# Shaping a minibinder against a WYL domain-containing protein

The binder covers a mostly helical surface near the C-terminal end of its target, a WYL domain-containing protein from Pseudomonadota. Methionine, leucine and tyrosine side chains give this surface a hydrophobic character, with lysines alongside and a proline-containing loop nearby. The sequence shown may be just one domain of the protein.

Target sequence: MWSDEQKFEVVIKVTNVVAEYFQRRDLIVGQVIEKELIDGGLIISSKVSHKNEILPVVQYWLPHLRIISPENLQQELEAKMKKYLGI

Starting binder, 74 residues: SDEERDIRELKELMEELEANPTDRSFRRVHRKLEKIRRKARKGAFSSSQKRELVRILMVLWARFPAFRAEIDAQ

Here is the predicted structure of the unmutated complex.
């Protein structure tokens, strides 16, 4: 199946600490820099077919990347930490 | 508050662990984290403090295999 029509967009905030790495090259699939923030961070996007195309990269760069949308993907990353704390 | 001090001390111990990763520095972070976990289960910490603790745990999970294994085992 060759359908790009089944992709969804992931929007990610990148802190200023690591922003230059993402500016120098594409570190996520189909990376688009949507906005440069005043504090030196970035808003970037990627279109993916499955969460597994994006979650490993976000996890590698934690805590400097945060998934803005879809919110459930960010909640998934946070859930194991909350479970460990008992909250 | 005591909770603010707990979080500050955890951050300081994490900085020491990053700078000098020894069994001692690891155990100091682990011990402090266990105290924080016990307090959190009893309802301590504000919502903003809980968010900060989650952020700190993400760092421990990402950078230290022993903490990753412990957190994933829950």
């Amino acid at each position: 199946m060759w359908s790009d029509e089944q992709k969804f967009e992931v929007v990610i905030k990148v802190t200023n600490v690591v922003a230059e790495y993402f500016q120098r090259r594409d570190l996520i699939v189909g990376q688009v820099i949507e906005k440069e923030l005043i504090d030196g961070g970035l808003i970037i996007s990627s279109k993916v077919s499955h969460k597994n195309e994006i979650l490993p990269v976000v996890q590698y760069w934690l805590p400097h990347l945060r998934i803005i949308s879809p919110e459930n993907l960010q909640q998934e990353l946070e859930a194991k930490m909350k479970k460990y704390l008992g909250i | 508050s005591d909770e603010e001090r707990d979080i500050r001390e955890l951050k300081e111990l994490m900085e020491e662990l990053e700078a000098n990763p020894t069994d001692r520095s690891f155990r100091r972070v682990h011990r402090k984290l266990e105290k924080i976990r016990r307090k959190a289960r009893k309802g301590a910490f504000s919502s903003s403090q809980k968010r900060e603790l989650v952020r700190i745990l993400m760092v421990l999970w990402a950078r230290f295999p022993a903490f990753r294994a412990e957190i994933d085992a829950q």

All structures and outcomes here are computed rather than measured, so read every effect on binding as a prediction.

At the start, binder helix 3 lays V54, L57, M58 and W61 around target M81, and reaches target L62 and P63 in the nearby loop. Binder helices 2 and 4 both meet target Y84, and binder D72 forms a salt bridge with target K80. Each trial makes one or two swaps in the incumbent, the best design so far. Swaps always name binder residues.

## Around the target's C-terminal helix and tail

Trial 1 makes A40L+R41Y, and the binder is predicted to perform like the incumbent. In the binder loop after helix 2, A40 only grazes target L85 and I87, whereas leucine rests against both. Binder R41 had hydrogen-bonded to the backbone of target Y84, but tyrosine finds no lasting partner, and binder M58 loses target L77. Gains and losses may cancel, or neither may matter much. The starting design stays.

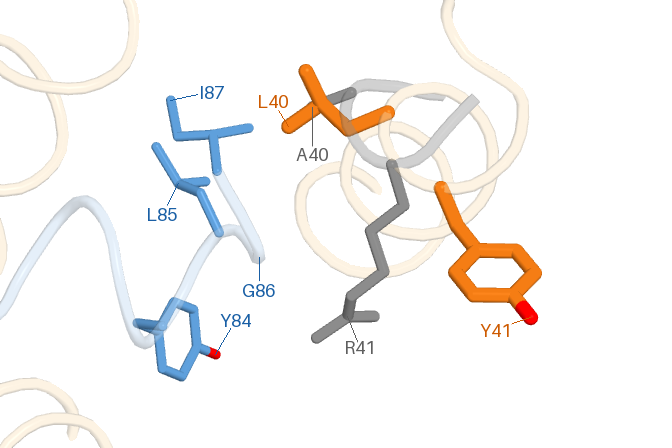
A40L+R41Y, with old side chains in gray, new ones in orange, and target Y84, L85, G86 and I87 in blue. Each close-up shows one of several predicted models, with close polar atoms joined by dashes; the text goes by what most predictions agree on, which may be fewer bonds.

Trial 2 tests R37Y+R63E, whose computed standing is below the incumbent's. On binder helix 2, tyrosine keeps R37's packing against target Y84 and L85 and adds G86, but gives up the hydrogen bond to the Y84 backbone. On helix 3, glutamate loses R63's faint contact with target P63 and H64. Binder Q74 also changes hydrogen-bond partners. Arginine suits the exposed carbonyls at a helix end, so losing R37 is a plausible cost, though neither swap is isolated. Both are dropped.

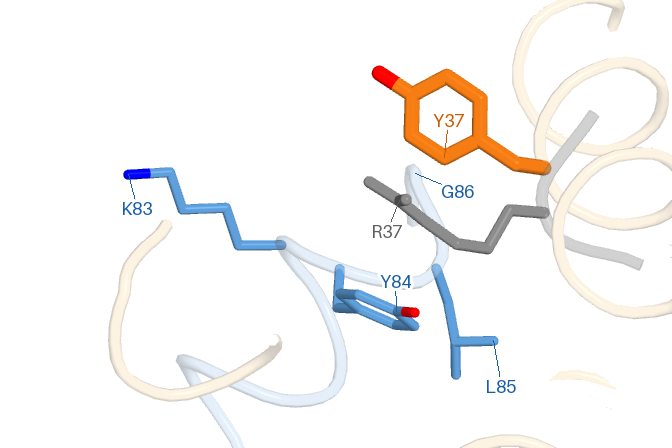
R37Y beside target K83, Y84, L85 and G86.

In trial 3, V54Y+Q74H seems not to matter for predicted binding. Binder V54 touches target E78 and M81, and tyrosine extends that reach to K82, L85 and I87. At the binder's C-terminus, histidine preserves Q74's contacts with target K83 and Y84. Covering more surface brings no evident reward here, and the incumbent stays.

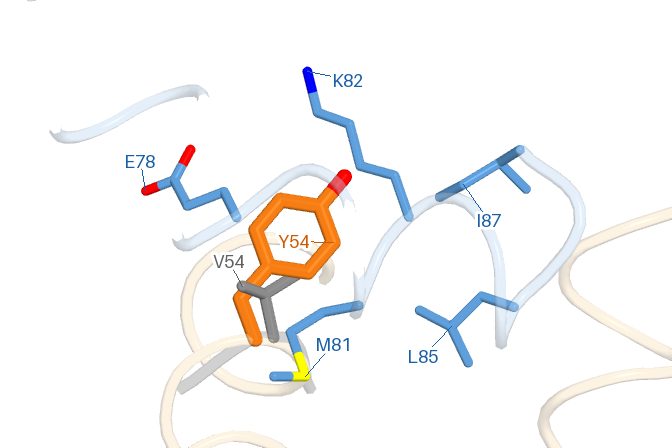
V54Y with target E78, M81, K82, L85 and I87.

For trial 4's R37F+M58N variant, modeled binding deteriorates sharply. No reliable bound arrangement emerges, so only the old contacts can guide us. Binder M58 lies among target L62, L77, E78 and M81, a largely nonpolar setting that probably suits a short, polar asparagine poorly. Phenylalanine also cannot supply binder R37's hydrogen bond. Either loss could contribute, and the pair is discarded.

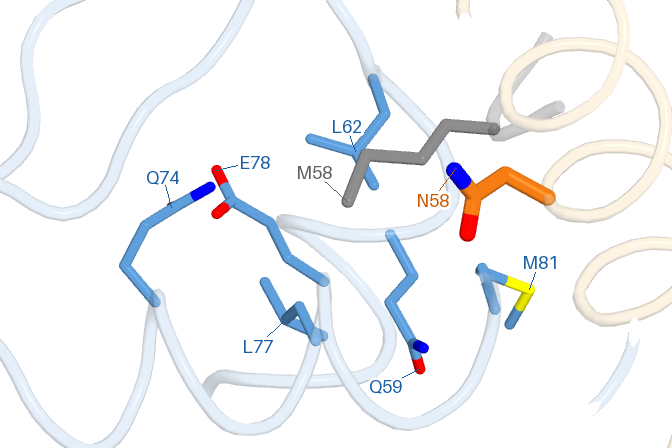
M58N amid target L62, L77, E78 and M81.

Trial 5 gives the binder A40I alone, and it is predicted to match the incumbent. Like leucine earlier, isoleucine turns a glancing contact with target L85 and I87 into steady packing. Extra hydrophobic bulk in this binder loop appears to offer little, and the swap is not kept.

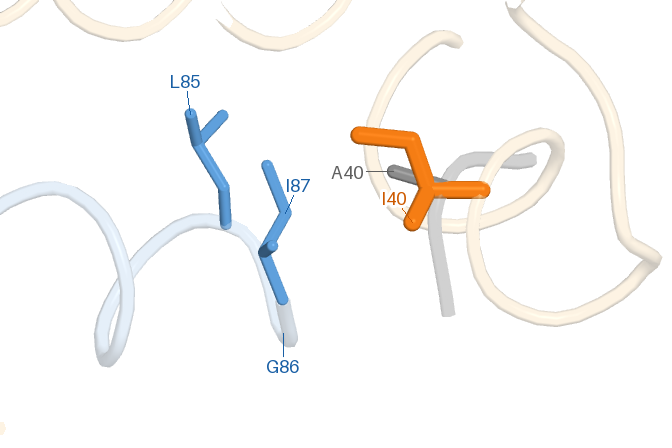
A40I next to target L85, G86 and I87.

Trial 6, V54F+E70F, stands far below the incumbent in the predictions and is set aside. The binder cannot be placed on the target with confidence. Previously, E70 on binder helix 4 both hydrogen-bonded to and leaned on target Y84, while binder V54 met target E78 and M81. Since position 54 accepts tyrosine in trial 3, suspicion falls more on replacing the charged E70 with a nonpolar ring, although this remains an inference.

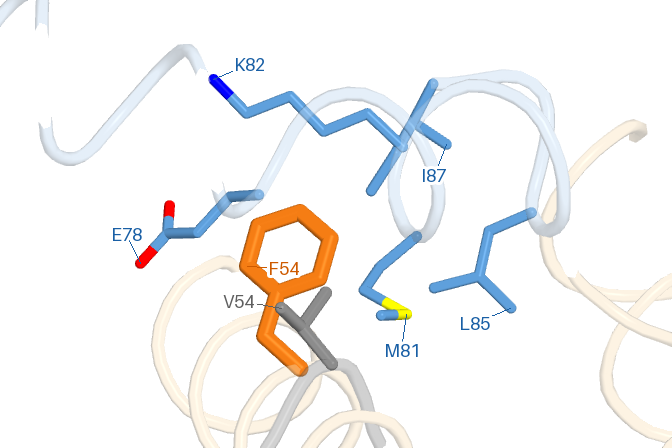
V54F with target E78, M81, K82, L85 and I87.

In trial 7, R41M+R63D seems to hurt predicted binding. Methionine trades binder R41's hydrogen bond to the target Y84 backbone for packing against target L85 and G86. Aspartate loses binder R63's light touch on target P63 and H64. As in trial 2, an acid at position 63 accompanies a decline, which suggests an unfavorable charge change without isolating it. The incumbent stays.

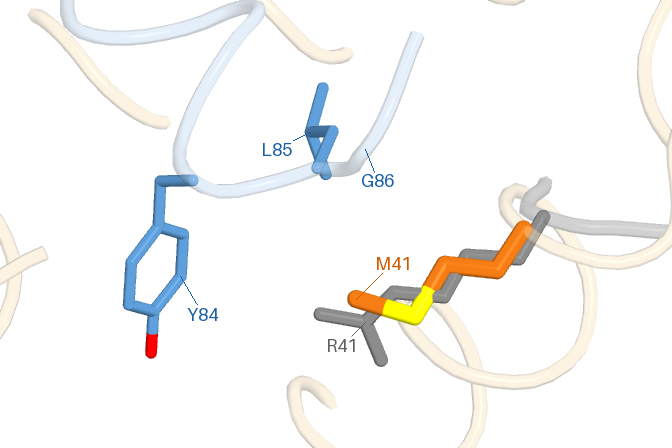
R41M near target Y84, L85 and G86.

With L33W+L57K in trial 8, binding is expected to deteriorate greatly, and the modeled complex is too uncertain to show new contacts. In the incumbent, binder L33 touches target Y84, and binder L57 sits against target M81, Y84 and L85. Lysine would bring a charge into that hydrophobic cluster, while tryptophan may crowd it. Neither is carried forward.

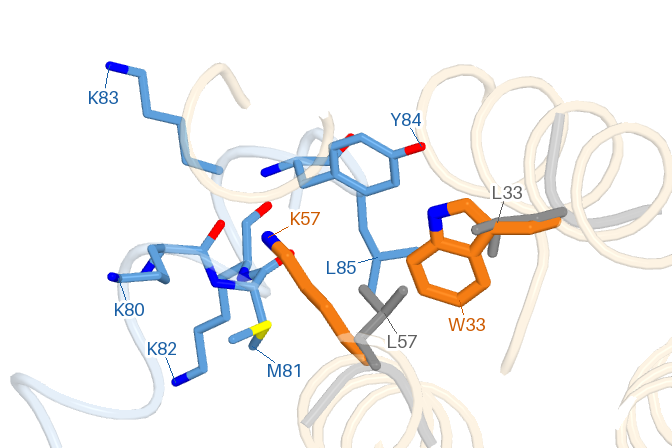
L33W+L57K laid onto the earlier design's pose, with target residues including M81, Y84 and L85.

## Binder helix 3 and the loop before it

Trial 9 introduces A40G+W61Y, and this binder is predicted to outperform the incumbent. On helix 3, tyrosine retains W61's packing against target Q59, K80 and M81 and adds a hydrogen bond to K80. Glycine in the loop only skims the target's tail. Elsewhere, binder V54 gains target K82 and binder Q74 bonds to the target K80 backbone, while binder I71 loses target M81. A ring with a polar tip plausibly suits this border between nonpolar and charged surface, but glycine's flexibility may also help. Both swaps enter the new incumbent.

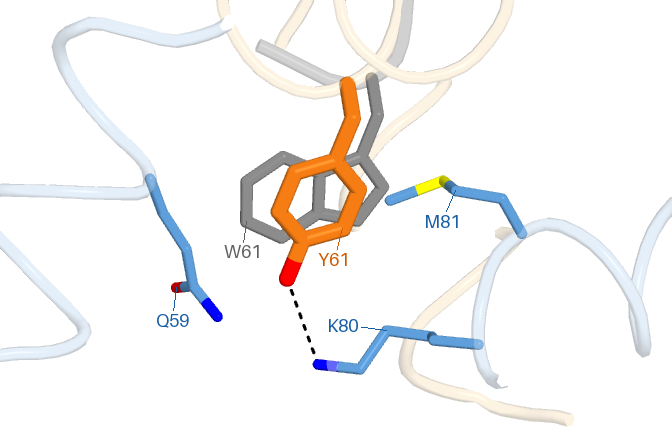
W61Y beside target Q59, K80 and M81.

Trial 10 tests M58A, which falls far behind the incumbent in predicted binding. Methionine spans target L62, L77, E78 and M81, whereas alanine scarcely reaches L62 and M81. Binder Q74 also loses contacts with target K80 and K83. This single swap isolates the value of M58, whose long, flexible side chain probably fills space that alanine leaves empty. Methionine stays.

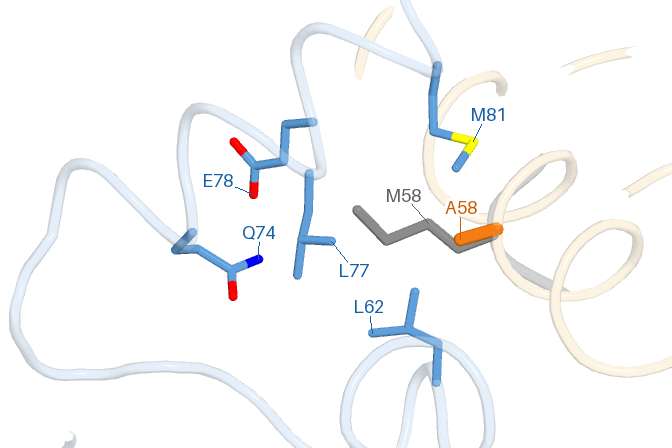
M58A amid target L62, L77, E78 and M81.

In trial 11, R41Y+K50F seems to hurt modeled binding badly. Binder R41 now only brushes target G86, and tyrosine again finds no stable contact. On helix 3, phenylalanine keeps K50's contact with target I87 and adds K82, but binder R37, V54 and Y61 lose packing against target L85, K82 and K80, respectively. R41Y is tolerated in trial 1, so the ring at position 50 may be disturbing the fit, although the neighboring loop has since changed. The pair is dropped.

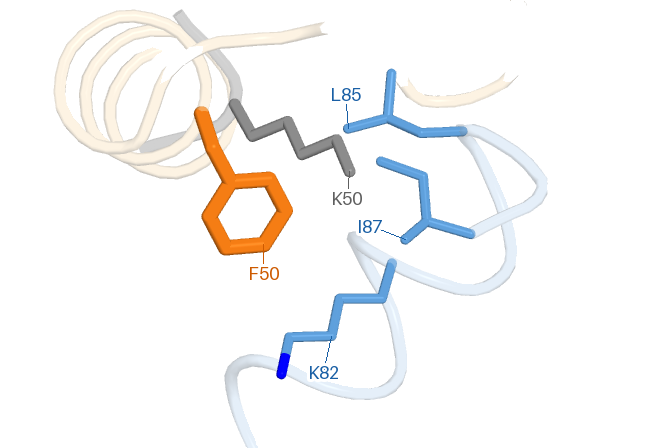
K50F near target K82, L85 and I87.

For trial 12's K50Q+V59L variant, predicted binding improves. Both helix 3 positions keep their partners: glutamine lies against target I87, and leucine against target P63. Binder R55 and M58 now also reach P63. The longer leucine may help seat the helix against the nonpolar proline ring, while glutamine removes a positive charge near a lysine-rich stretch of the target. The credit cannot be divided, and the pair joins the incumbent.

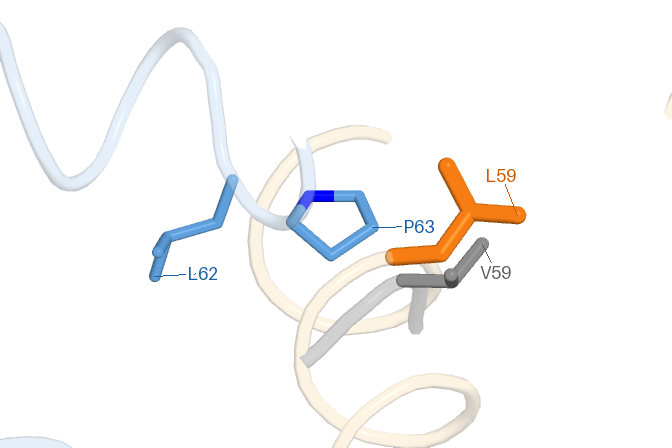
V59L beside target L62 and P63.

The binder bearing Y61N, in trial 13, is predicted to underperform the incumbent. Binder Y61 at this stage hydrogen-bonds to target Q59 and K80 and packs against Q59 and M81. Asparagine bonds to Q59's side chain and backbone and still touches M81, but loses K80. Despite new contacts from helix 4, binder M58 loses target L77 and E78, and binder A62 loses target L62. Polar bonds alone apparently do not replace the ring's bulk and reach, so tyrosine stays.

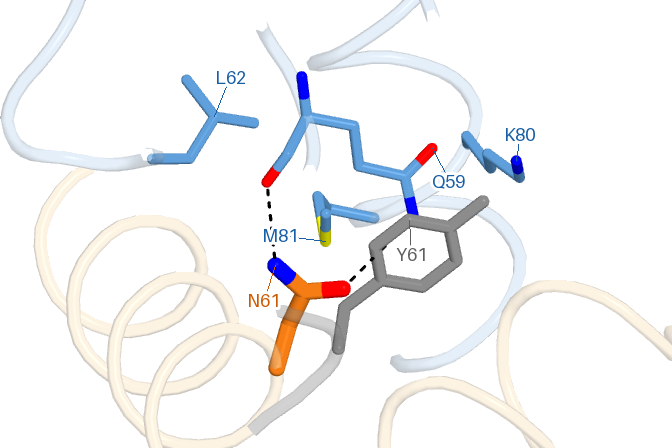
Y61N with target Q59, L62, K80 and M81.

## Binder helix 4 and target K80

Trial 14, D72Y+Q74W, has a computed standing far below the incumbent's. Tyrosine replaces binder D72's salt bridge to target K80 with a hydrogen bond from its own backbone. Tryptophan keeps binder Q74's packing against target K83 and Y84 but loses its hydrogen bonds. Binder Y61 also loses its bond to target K80, and binder I71 its packing there. Stripping partners from this lysine is a likely cause, and neither swap is kept.

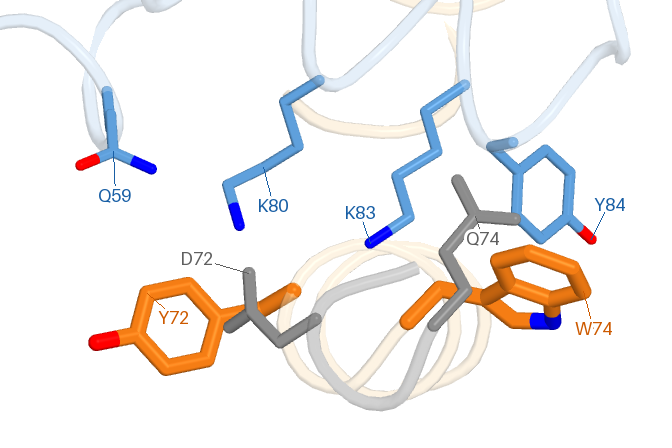
D72Y+Q74W with target Q59, K80, K83 and Y84.

In trial 15, F67V seems to help predicted binding. Neither side chain at this helix 4 position makes sustained contact with the target, so the contacts do not explain the gain. A smaller residue might let the binder's own helices settle differently, but that is conjecture. F67V becomes part of the incumbent.

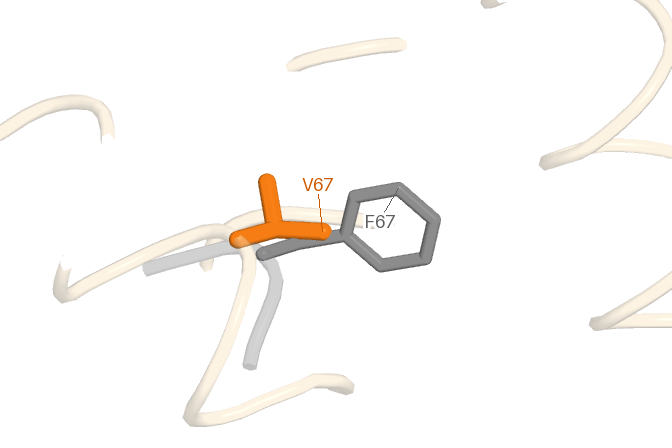
F67V, with no target residue close enough to be drawn.

For the D72L variant of trial 16, modeled binding deteriorates steeply. Leucine is close to aspartate in shape but has no charge, and the salt bridge to target K80 dwindles to a marginal contact. Binder Y61's hydrogen bond to K80 disappears too. This isolated swap supports the reading of trial 14: aspartate probably both pairs with the lysine and holds it within reach of Y61. D72 stays.

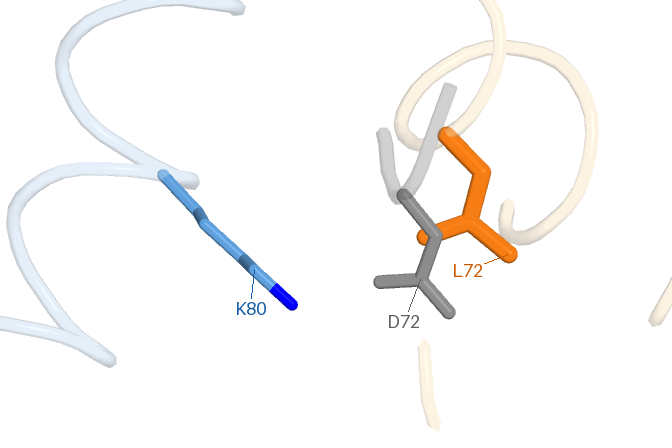
D72L beside target K80.

## Across the face, from target L62 to Y84

Trial 17 makes R37L+A62H, and the binder is predicted to do far worse than the incumbent. Leucine retains target L85 but loses binder R37's hydrogen bond and packing with target Y84. Histidine keeps binder A62's contact with target L62, and also touches target Y60 and bonds to its backbone. Helix 4 gains contacts, yet binder Y61 loses target K80 and M81, and binder R55 loses target P63. Histidine may wedge helix 3 out of place, the missing arginine may be costly, or both. The pair is discarded.

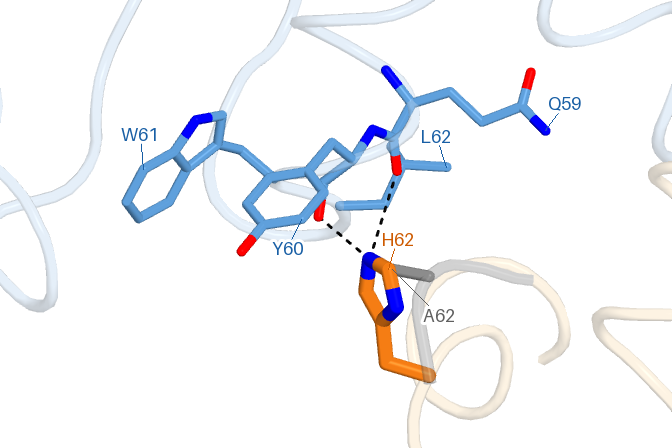
A62H near target Q59, Y60, W61 and L62.

Trial 18, L57M+L59R, trails the incumbent in the predictions. Binder position 57 still meets target M81, Y84 and L85, and position 59 still meets target P63, so the contacts offer no explanation. Both new side chains are more flexible than leucine and may cost more to hold still, and arginine puts a charge beside a nonpolar ring. The leucines stay.

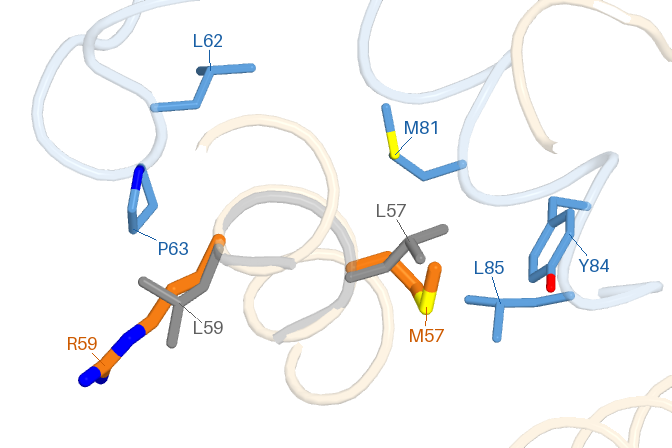
L57M+L59R with target L62, P63, M81, Y84 and L85.

In trial 19, E34S+Q74S seems to weaken predicted binding. E34 on binder helix 2 hydrogen-bonds to target Y84 in the incumbent, and serine loses that contact. At binder position 74, serine gives up the bond to the target K80 backbone and only grazes target K83 and Y84. Serine is polar but probably too short at these sites, though the separate costs are unknown. Neither swap is kept.

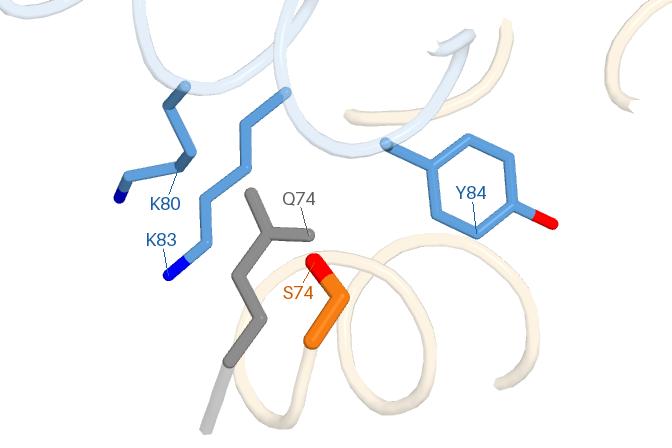
Q74S in the binder, beside target K80, K83 and Y84.

## The whole interface

The best design is the incumbent from trial 15, carrying A40G+K50Q+V59L+W61Y+F67V. It is predicted to bind far better than the starting design, and its interface is modeled with confidence.

Final binder: SDEERDIRELKELMEELEANPTDRSFRRVHRKLEKIRRKGRKGAFSSSQQRELVRILMLLYARFPAVRAEIDAQ

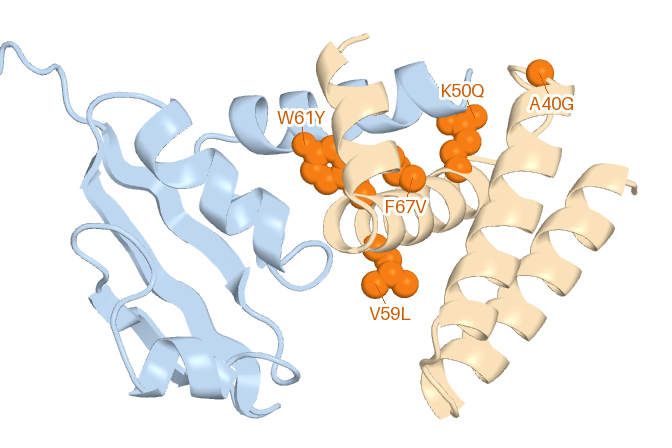
The final complex, with the target in pale blue, the binder in pale orange and side chains that differ from the start as orange spheres.

The predictions favor a hydrophobic face on binder helix 3. It places L57 against target M81, Y84 and L85, the long M58 between the target's loop and C-terminal helix, and L59 against target P63. Beside that face, target K80 is best served by an acid at binder position 72 and a hydrogen-bonding aromatic ring at 61. Single swaps give the firmest support for binder M58, Y61 and D72, and for valine over phenylalanine at 67, just off the interface.

Around target Y84, the predictions favor long polar side chains, namely binder E34, R37, E70 and Q74, although that evidence comes from paired swaps and histidine seems tolerated at 74. Binder G40, Q50, L57, L59 and the small A62 likewise rest on paired results. Extra bulk at binder positions 40 and 54 adds contact without a predicted gain.

Above all, the predictions argue against shortening binder M58, removing the charge of D72 or losing the ring at 61. More tentatively, they disfavor charges at binder positions 57 and 59, acids at 63, and bulky rings at 33, 50, 62 and 70.